Scientist: The target is FlgB, a flagellar basal body rod protein from a Planctomycetales bacterium. The site is a mostly helical surface with a short loop near the N-terminus.

Target sequence: MSVKPAQFDMLREMLNAADLRHQVISQNIANVNTPGYKRQDLEFSDLLAKVLSDTDGNNLGEVQTRVFEVSGMPERADGNSVDIDLEMGQLSKNAMKYQTLAQVLSSNLAMMRSAISGR

Starting minibinder: MSEKEEDKILDKVEEYIIEALKKGDKEGIKKIKELAEKIVKLSFKSKYKLNNIFFKYYEEAKKKGNIKDMSIILKLFDIIIDIYLENNQ

The predicted pose of the binder on its target:
Amino acid sequence: MSVKPAQFDMLREMLNAADLRHQVISQNIANVNTPGYKRQDLEFSDLLAKVLSDTDGNNLGEVQTRVFEVSGMPERADGNSVDIDLEMGQLSKNAMKYQTLAQVLSSNLAMMRSAISGR
Amino acid sequence: MSEKEEDKILDKVEEYIIEALKKGDKEGIKKIKELAEKIVKLSFKSKYKLNNIFFKYYEEAKKKGNIKDMSIILKLFDIIIDIYLENNQ
Repeated sequence: MSVKPAQFDMLREMLNAADLRHQVISQNIANVNTPGYKRQDLEFSDLLAKVLSDTDGNNLGEVQTRVFEVSGMPERADGNSVDIDLEMGQLSKNAMKYQTLAQVLSSNLAMMRSAISGR
Repeated sequence: MSEKEEDKILDKVEEYIIEALKKGDKEGIKKIKELAEKIVKLSFKSKYKLNNIFFKYYEEAKKKGNIKDMSIILKLFDIIIDIYLENNQ
């Protein structure tokens, strides 16, 4: 879109937060067999604050490494706190959230087109 | 639901947004979740109106550069998105 209505700024930022969350979950999954790895978790508010404060987004990957354990997840004998079944569930939920946000955007565009046409 | 009943739901959600901006988001999240079954049943037109209420408050916070309020509004709308997602249930 060459012109972005103000309402799309909010949705774009939420889509960016979902994308960042995807990266965090993917990193946890990639480290499921890494001895001593502590599951990374960012509160949704932290994800949003990071997205809102970044003007160019260059630091998204580095945020993942600075916010680590806050949930108290159990650790395996090797010190790893990743639960692969939980991570896969979070990945799926995050993908569905992304799709729902895209649907909200699509619905808003359809409603705007209907209002313009008078129907 | 009637349009009048749906408008009452929209008014409640707006009240919860205002309260969250004053007192923090914790109680607003709880109150919005308590409305989940009514929110999921909103008509397309009323969901559009609901979304635009959030857009309005977000844009006002953005104009003021109020990152805290922007974050609160996004957290509350994230709950709305979760409720819409459960519409497939």

Colleague: Binder helices 3 and 4 face that site. All structures and binding effects here are predictions, not experimental findings. Each mutant changes the template, meaning the best binder so far.

Scientist: Does E to V at position 59, with K to H at 62, reduce binding?

Colleague: Yes, predicted binding falls sharply. In helix 3, E59 touches target A6 and K62 forms a salt bridge with target D9. The mutant has no reliable placement, perhaps partly because histidine is mostly uncharged.

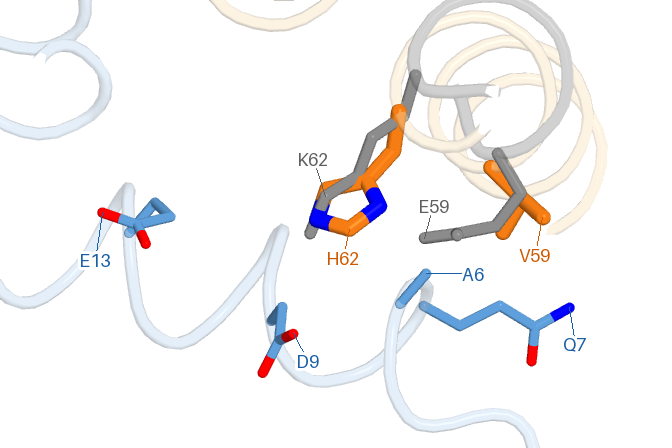
E to V at position 59 and K to H at 62, old side chains gray and new orange, with target A6 and D9 in blue. Dashes in these pictures mark polar contacts in a single prediction; the text counts only contacts that most of the models share.

Scientist: Does binding survive D to E at position 78 intact?

Colleague: Yes, it is predicted to. Either acid on helix 4 touches target F44 and pairs with target K97. The template keeps D78.

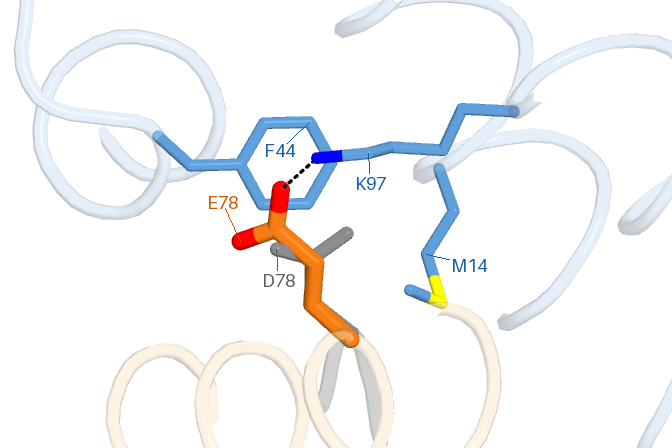
D to E at position 78, beside target F44 and K97.

Scientist: What is the net effect of F to M at position 55 and I to N at 81?

Colleague: A large predicted loss. F55 nestles against target Q7, M10, L11 and N108, and I81 against target T100 and L101. No convincing complex forms, plausibly because hydrophobic packing suffers.

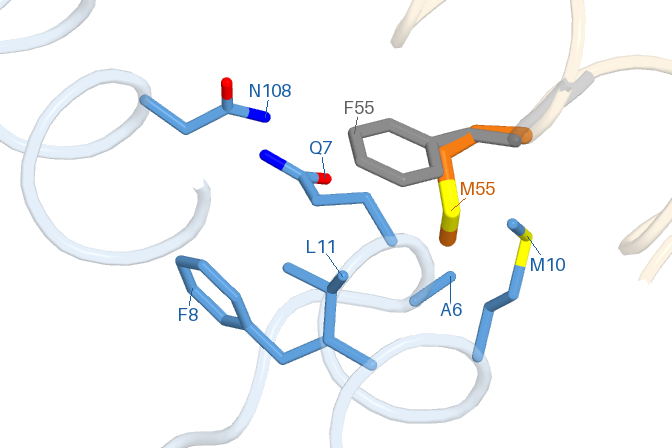
F to M at position 55, overlaid on the template's pose near target M10 and L11.

Scientist: Do F to N at position 55, I to K at 73, K to Q at 75 and Y to W at 84 reduce binding?

Colleague: Yes, severely in the prediction, leaving no dependable pose. F55's ring is gone, while K75 and Y84 originally touch target S45 and V104 respectively. I73 has no steady target contact, so lysine might instead disturb the binder's fold.

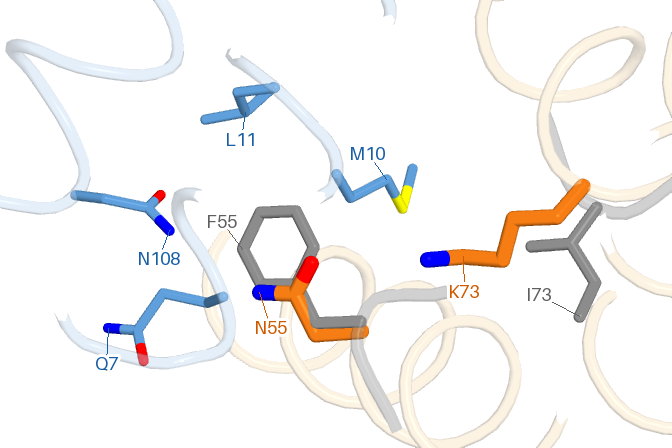
F to N at position 55 and I to K at 73, overlaid on the template's pose with target M10 and L11.

Scientist: Does binding survive Y to V at position 58 and K to Q at 75?

Colleague: It is predicted to weaken. V58 still meets target M10, but Q75 only grazes target S45. Binder K62 loses its bridge to target D9, which may outweigh new contacts along helix 4.

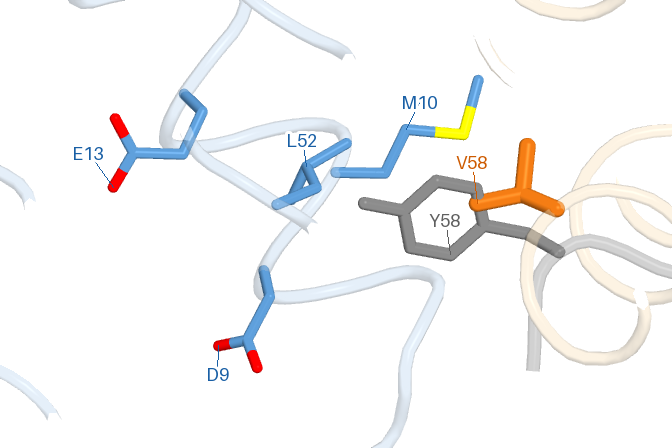
Y to V at position 58, near target D9, M10 and E13.

Scientist: What is the net effect of K to M at position 45 and E to N at 59?

Colleague: A predicted gain, and both enter the template. M45 keeps lysine's contact with target M111, while N59 only brushes target A6 and Q7. A nonpolar partner for M111 may help, as may removing an acid near target D9.

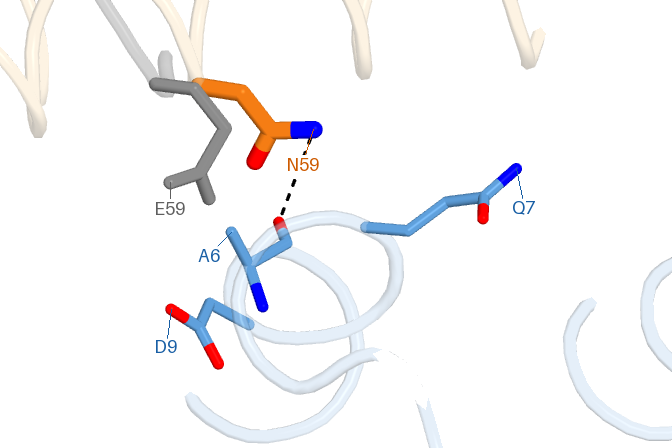
E to N at position 59, near target A6, Q7 and D9.

Scientist: Do Y to F at position 48, N to D at 51, D to E at 78 and L to I at 85 reduce binding?

Colleague: No, predicted binding increases, and all are kept. Position 51 trades packing on target V104 for a hydrogen bond to target N108. F48 and I85 retain their predecessors' contacts, while E78 loses the bridge to target K97. Binder Y58 and N59 gain hydrogen bonds to target E13 and the Q7 backbone, respectively. No single change can take the credit.

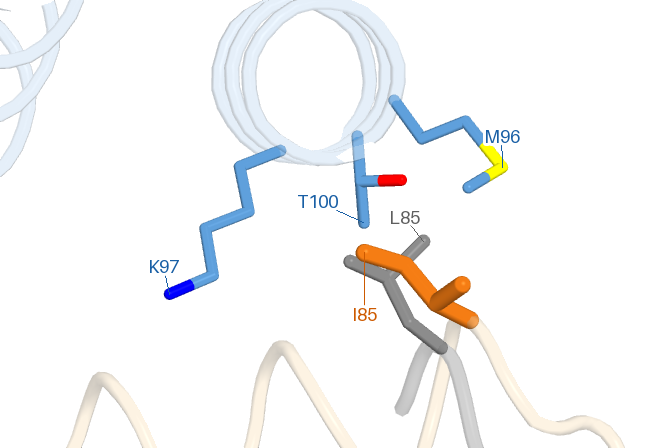
L to I at position 85, beside target M96 and K97.

Scientist: Does binding survive D to Y at position 51 and E to F at 78 intact?

Colleague: No, modelled binding weakens greatly. Y51 lies against target V104, and F78 against target M14, F44 and L101. Hydrogen bonds to target N108 and Q7 disappear, and the added packing apparently cannot compensate.

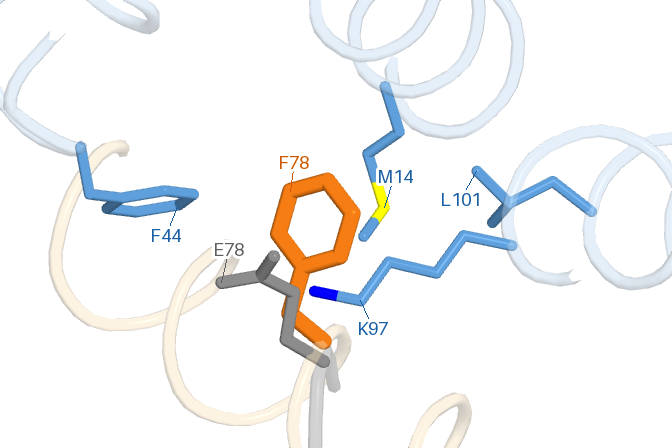
E to F at position 78, among target M14, F44 and L101.

Scientist: What comes of F to H at position 48, K to L at 62, E to Q at 78 and I to A at 81?

Colleague: A large predicted loss, with no trustworthy pose. Among the possible causes, leucine cannot replace K62's salt bridges to target D9 and E13, and alanine lacks I81's reach toward target L101.

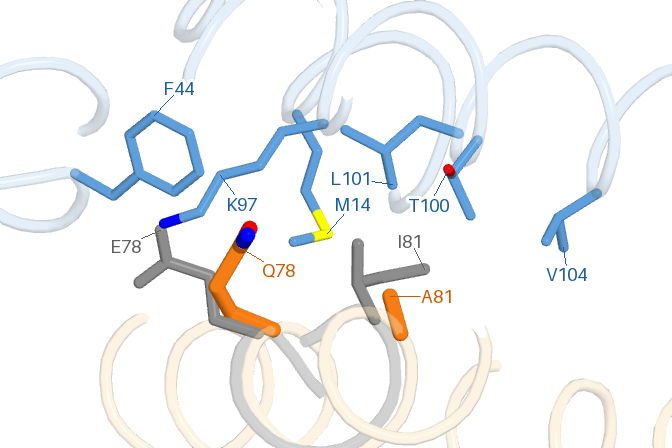
I to A at position 81 and E to Q at 78, overlaid on the template's pose near target F44, K97 and L101.

Scientist: Do L to V at position 74 and D to E at 82 reduce binding?

Colleague: No, predicted binding holds, and the template stays. V74 keeps target M14 and exchanges target M10 and L48 for F44. E82 gives up the bridge to target K97 and scarcely reaches target K93.

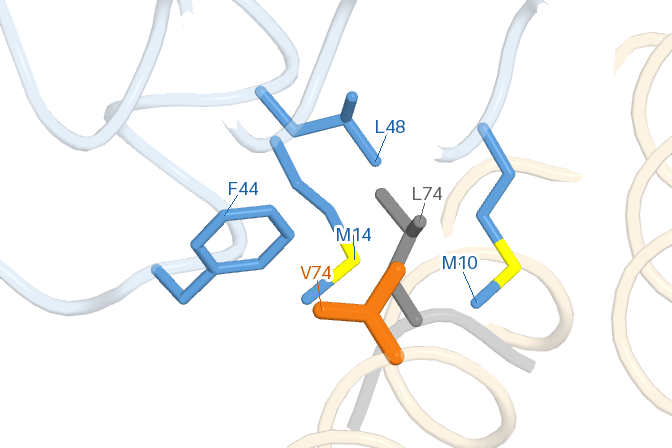
L to V at position 74, near target M14 and F44.

Scientist: Does binding survive F to L at position 77 and I to T at 81?

Colleague: No, it weakens drastically in the model, and the pose becomes uncertain. F77 covers target M10, L11 and M14, and I81 covers target K97, T100 and L101. Smaller replacements probably leave this surface poorly filled.

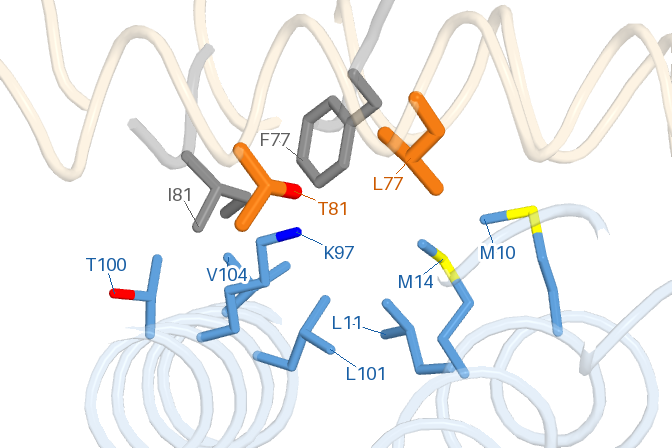
F to L at position 77 and I to T at 81, facing target M10, M14 and L101.

Scientist: What is the net effect of L to V at position 74 alone?

Colleague: Essentially none is predicted, so the template stands. Valine again meets target M14 and F44. Binder D82 loses its bridge to target K97, suggesting that pairing is dispensable.

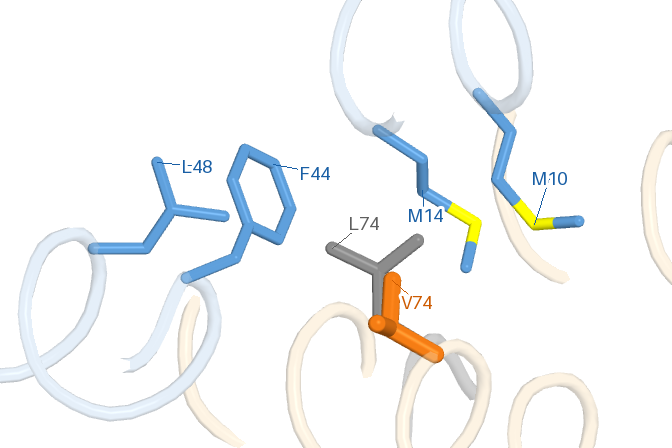
L to V at position 74, with target M10, M14, F44 and L48.

Scientist: Do F to V at position 48 and N to Q at 52 reduce binding?

Colleague: No, computed binding holds, though neither is adopted. V48 keeps target N108 and M111 and adds S107, perhaps offsetting the loss of binder N52's hydrogen bond to N108.

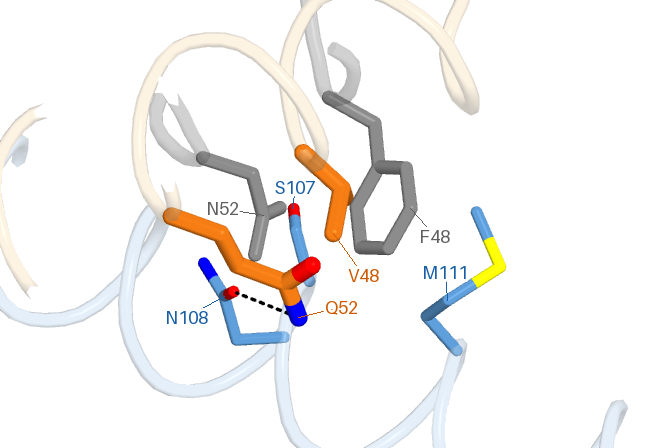
F to V at position 48 and N to Q at 52, beside target N108 and M111.

Scientist: Does binding survive Y to V at position 58, N to S at 59, K to H at 62 and Y to T at 84?

Colleague: No, predicted binding drops steeply, without a credible pose. The original residues hold target Q7, D9, M10, E13 and T100. Disrupting the polar network on helix 3 is a likely contributor.

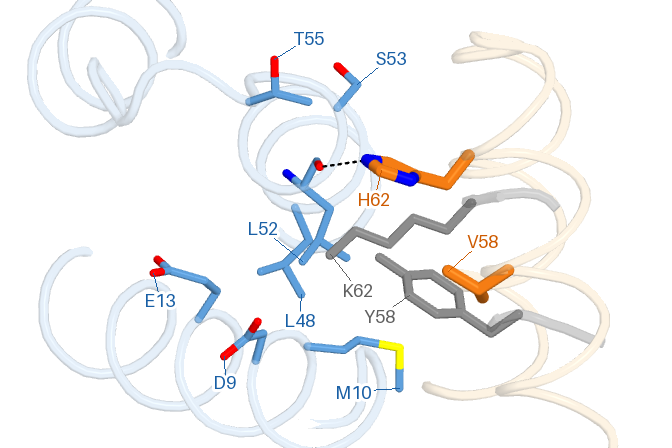
K to H at position 62 and Y to V at 58, near target D9, M10 and E13.

Scientist: What is the net effect of F to L at position 77 alone?

Colleague: A large predicted loss. Leucine keeps target M10 and M14 but misses L11, and hydrogen bonds to target Q7 and N108 vanish elsewhere. The ring seems to seat the wider interface.

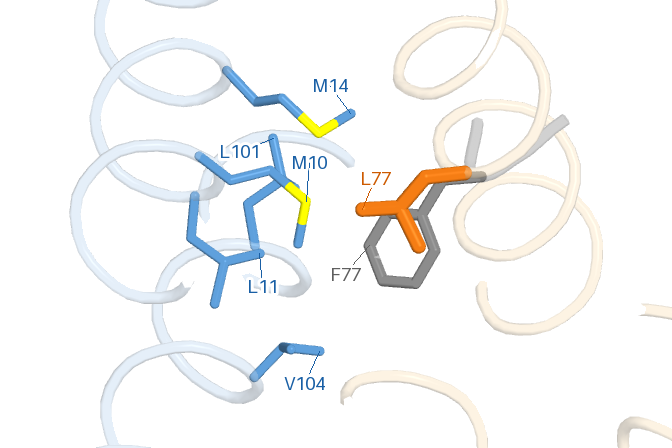
F to L at position 77, against target M10, L11 and M14.

Scientist: Does L to A at position 74 reduce binding?

Colleague: No, it increases predicted binding and joins the template. Like valine, alanine touches target M14 and F44, giving up M10 and L48. Binder F77 now also reaches target L101, so the smaller side chain may let helix 4 settle closer.

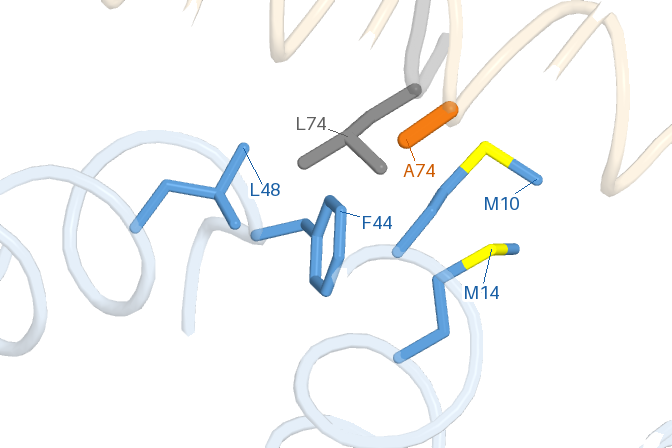
L to A at position 74, near target M14 and F44.

Scientist: Does binding survive N to Y at position 59 and M to K at 70 intact?

Colleague: No, it is expected to weaken. Y59 rests on target A6 instead of hydrogen bonding to the Q7 backbone. K70 keeps methionine's contact with target L52, but puts charge beside a nonpolar residue. Either could hurt.

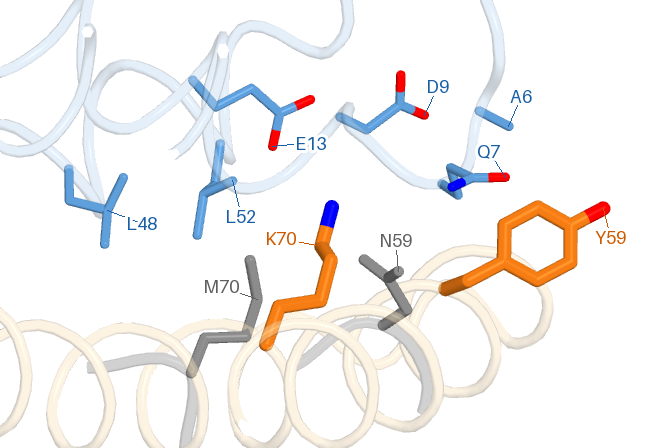
M to K at position 70 and N to Y at 59, with target A6, Q7 and L52.

Scientist: What is the net effect of F to Q at position 48?

Colleague: No net effect is predicted, and F48 stays. A hydrogen bond to target N108 replaces packing against target N108 and M111, apparently an even trade.

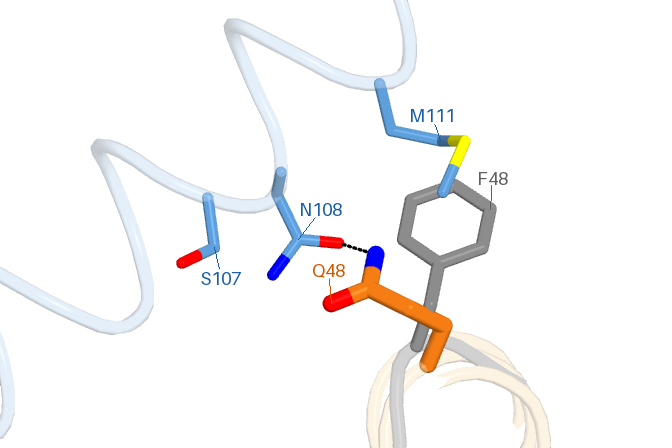
F to Q at position 48, beside target N108 and M111.

Scientist: Do K to E at position 62 and I to A at 81 reduce binding?

Colleague: Yes, greatly in the prediction, with no settled pose. Glutamate probably repels K62's former partners, target D9 and E13, while alanine offers target T100 and L101 less to pack against.

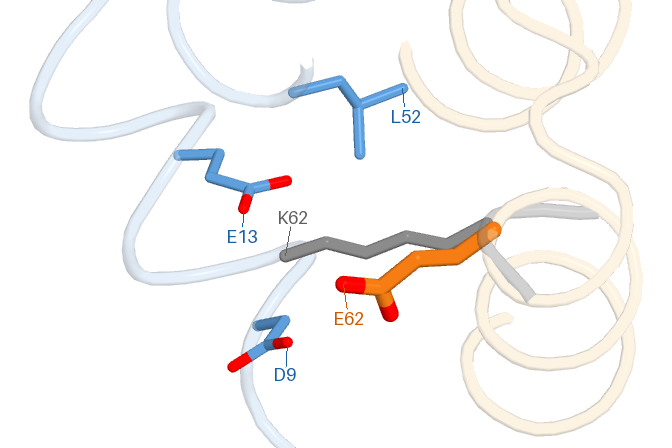
K to E at position 62, overlaid on the template's pose near target D9 and E13.

Scientist: Which design is best overall?

Colleague: The template carrying M45, F48, D51, N59, A74, E78 and I85. It is predicted to bind far better than the start, with a confidently modelled interface.

Final sequence: MSEKEEDKILDKVEEYIIEALKKGDKEGIKKIKELAEKIVKLSFMSKFKLDNIFFKYYNEAKKKGNIKDMSIIAKLFEIIIDIYIENNQ

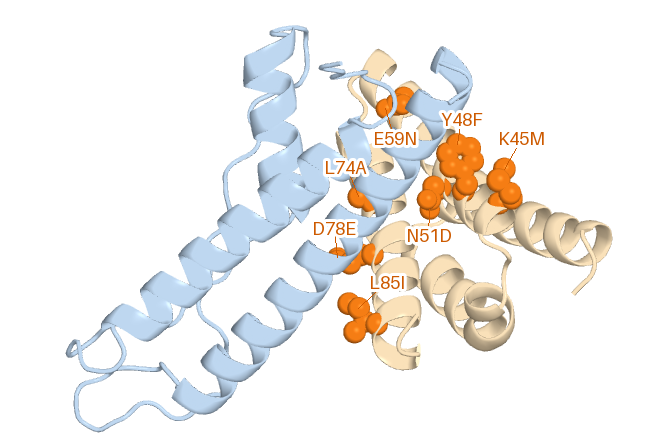
The final complex, target pale blue and binder pale orange, with changed side chains as orange spheres.

Scientist: What does this target want from a binder?

Colleague: The predictions favor a hydrophobic core of binder F55, F77 and I81 against target M10, L11, M14 and L101, with a small alanine at position 74. Of that core, only F77's importance is shown by a lone change.

Around it, they favor binder K62 opposite target D9 and E13, and hydrogen bonds from binder D51, Y58 and N59 to target N108, E13 and the Q7 backbone, respectively, though that evidence comes from combined changes. Binder positions 48 and 82 are more forgiving. The predictions argue against shrinking the core residues or making them polar, removing the positive charge at 62, or replacing the acids at 51 and 78 together with aromatic rings.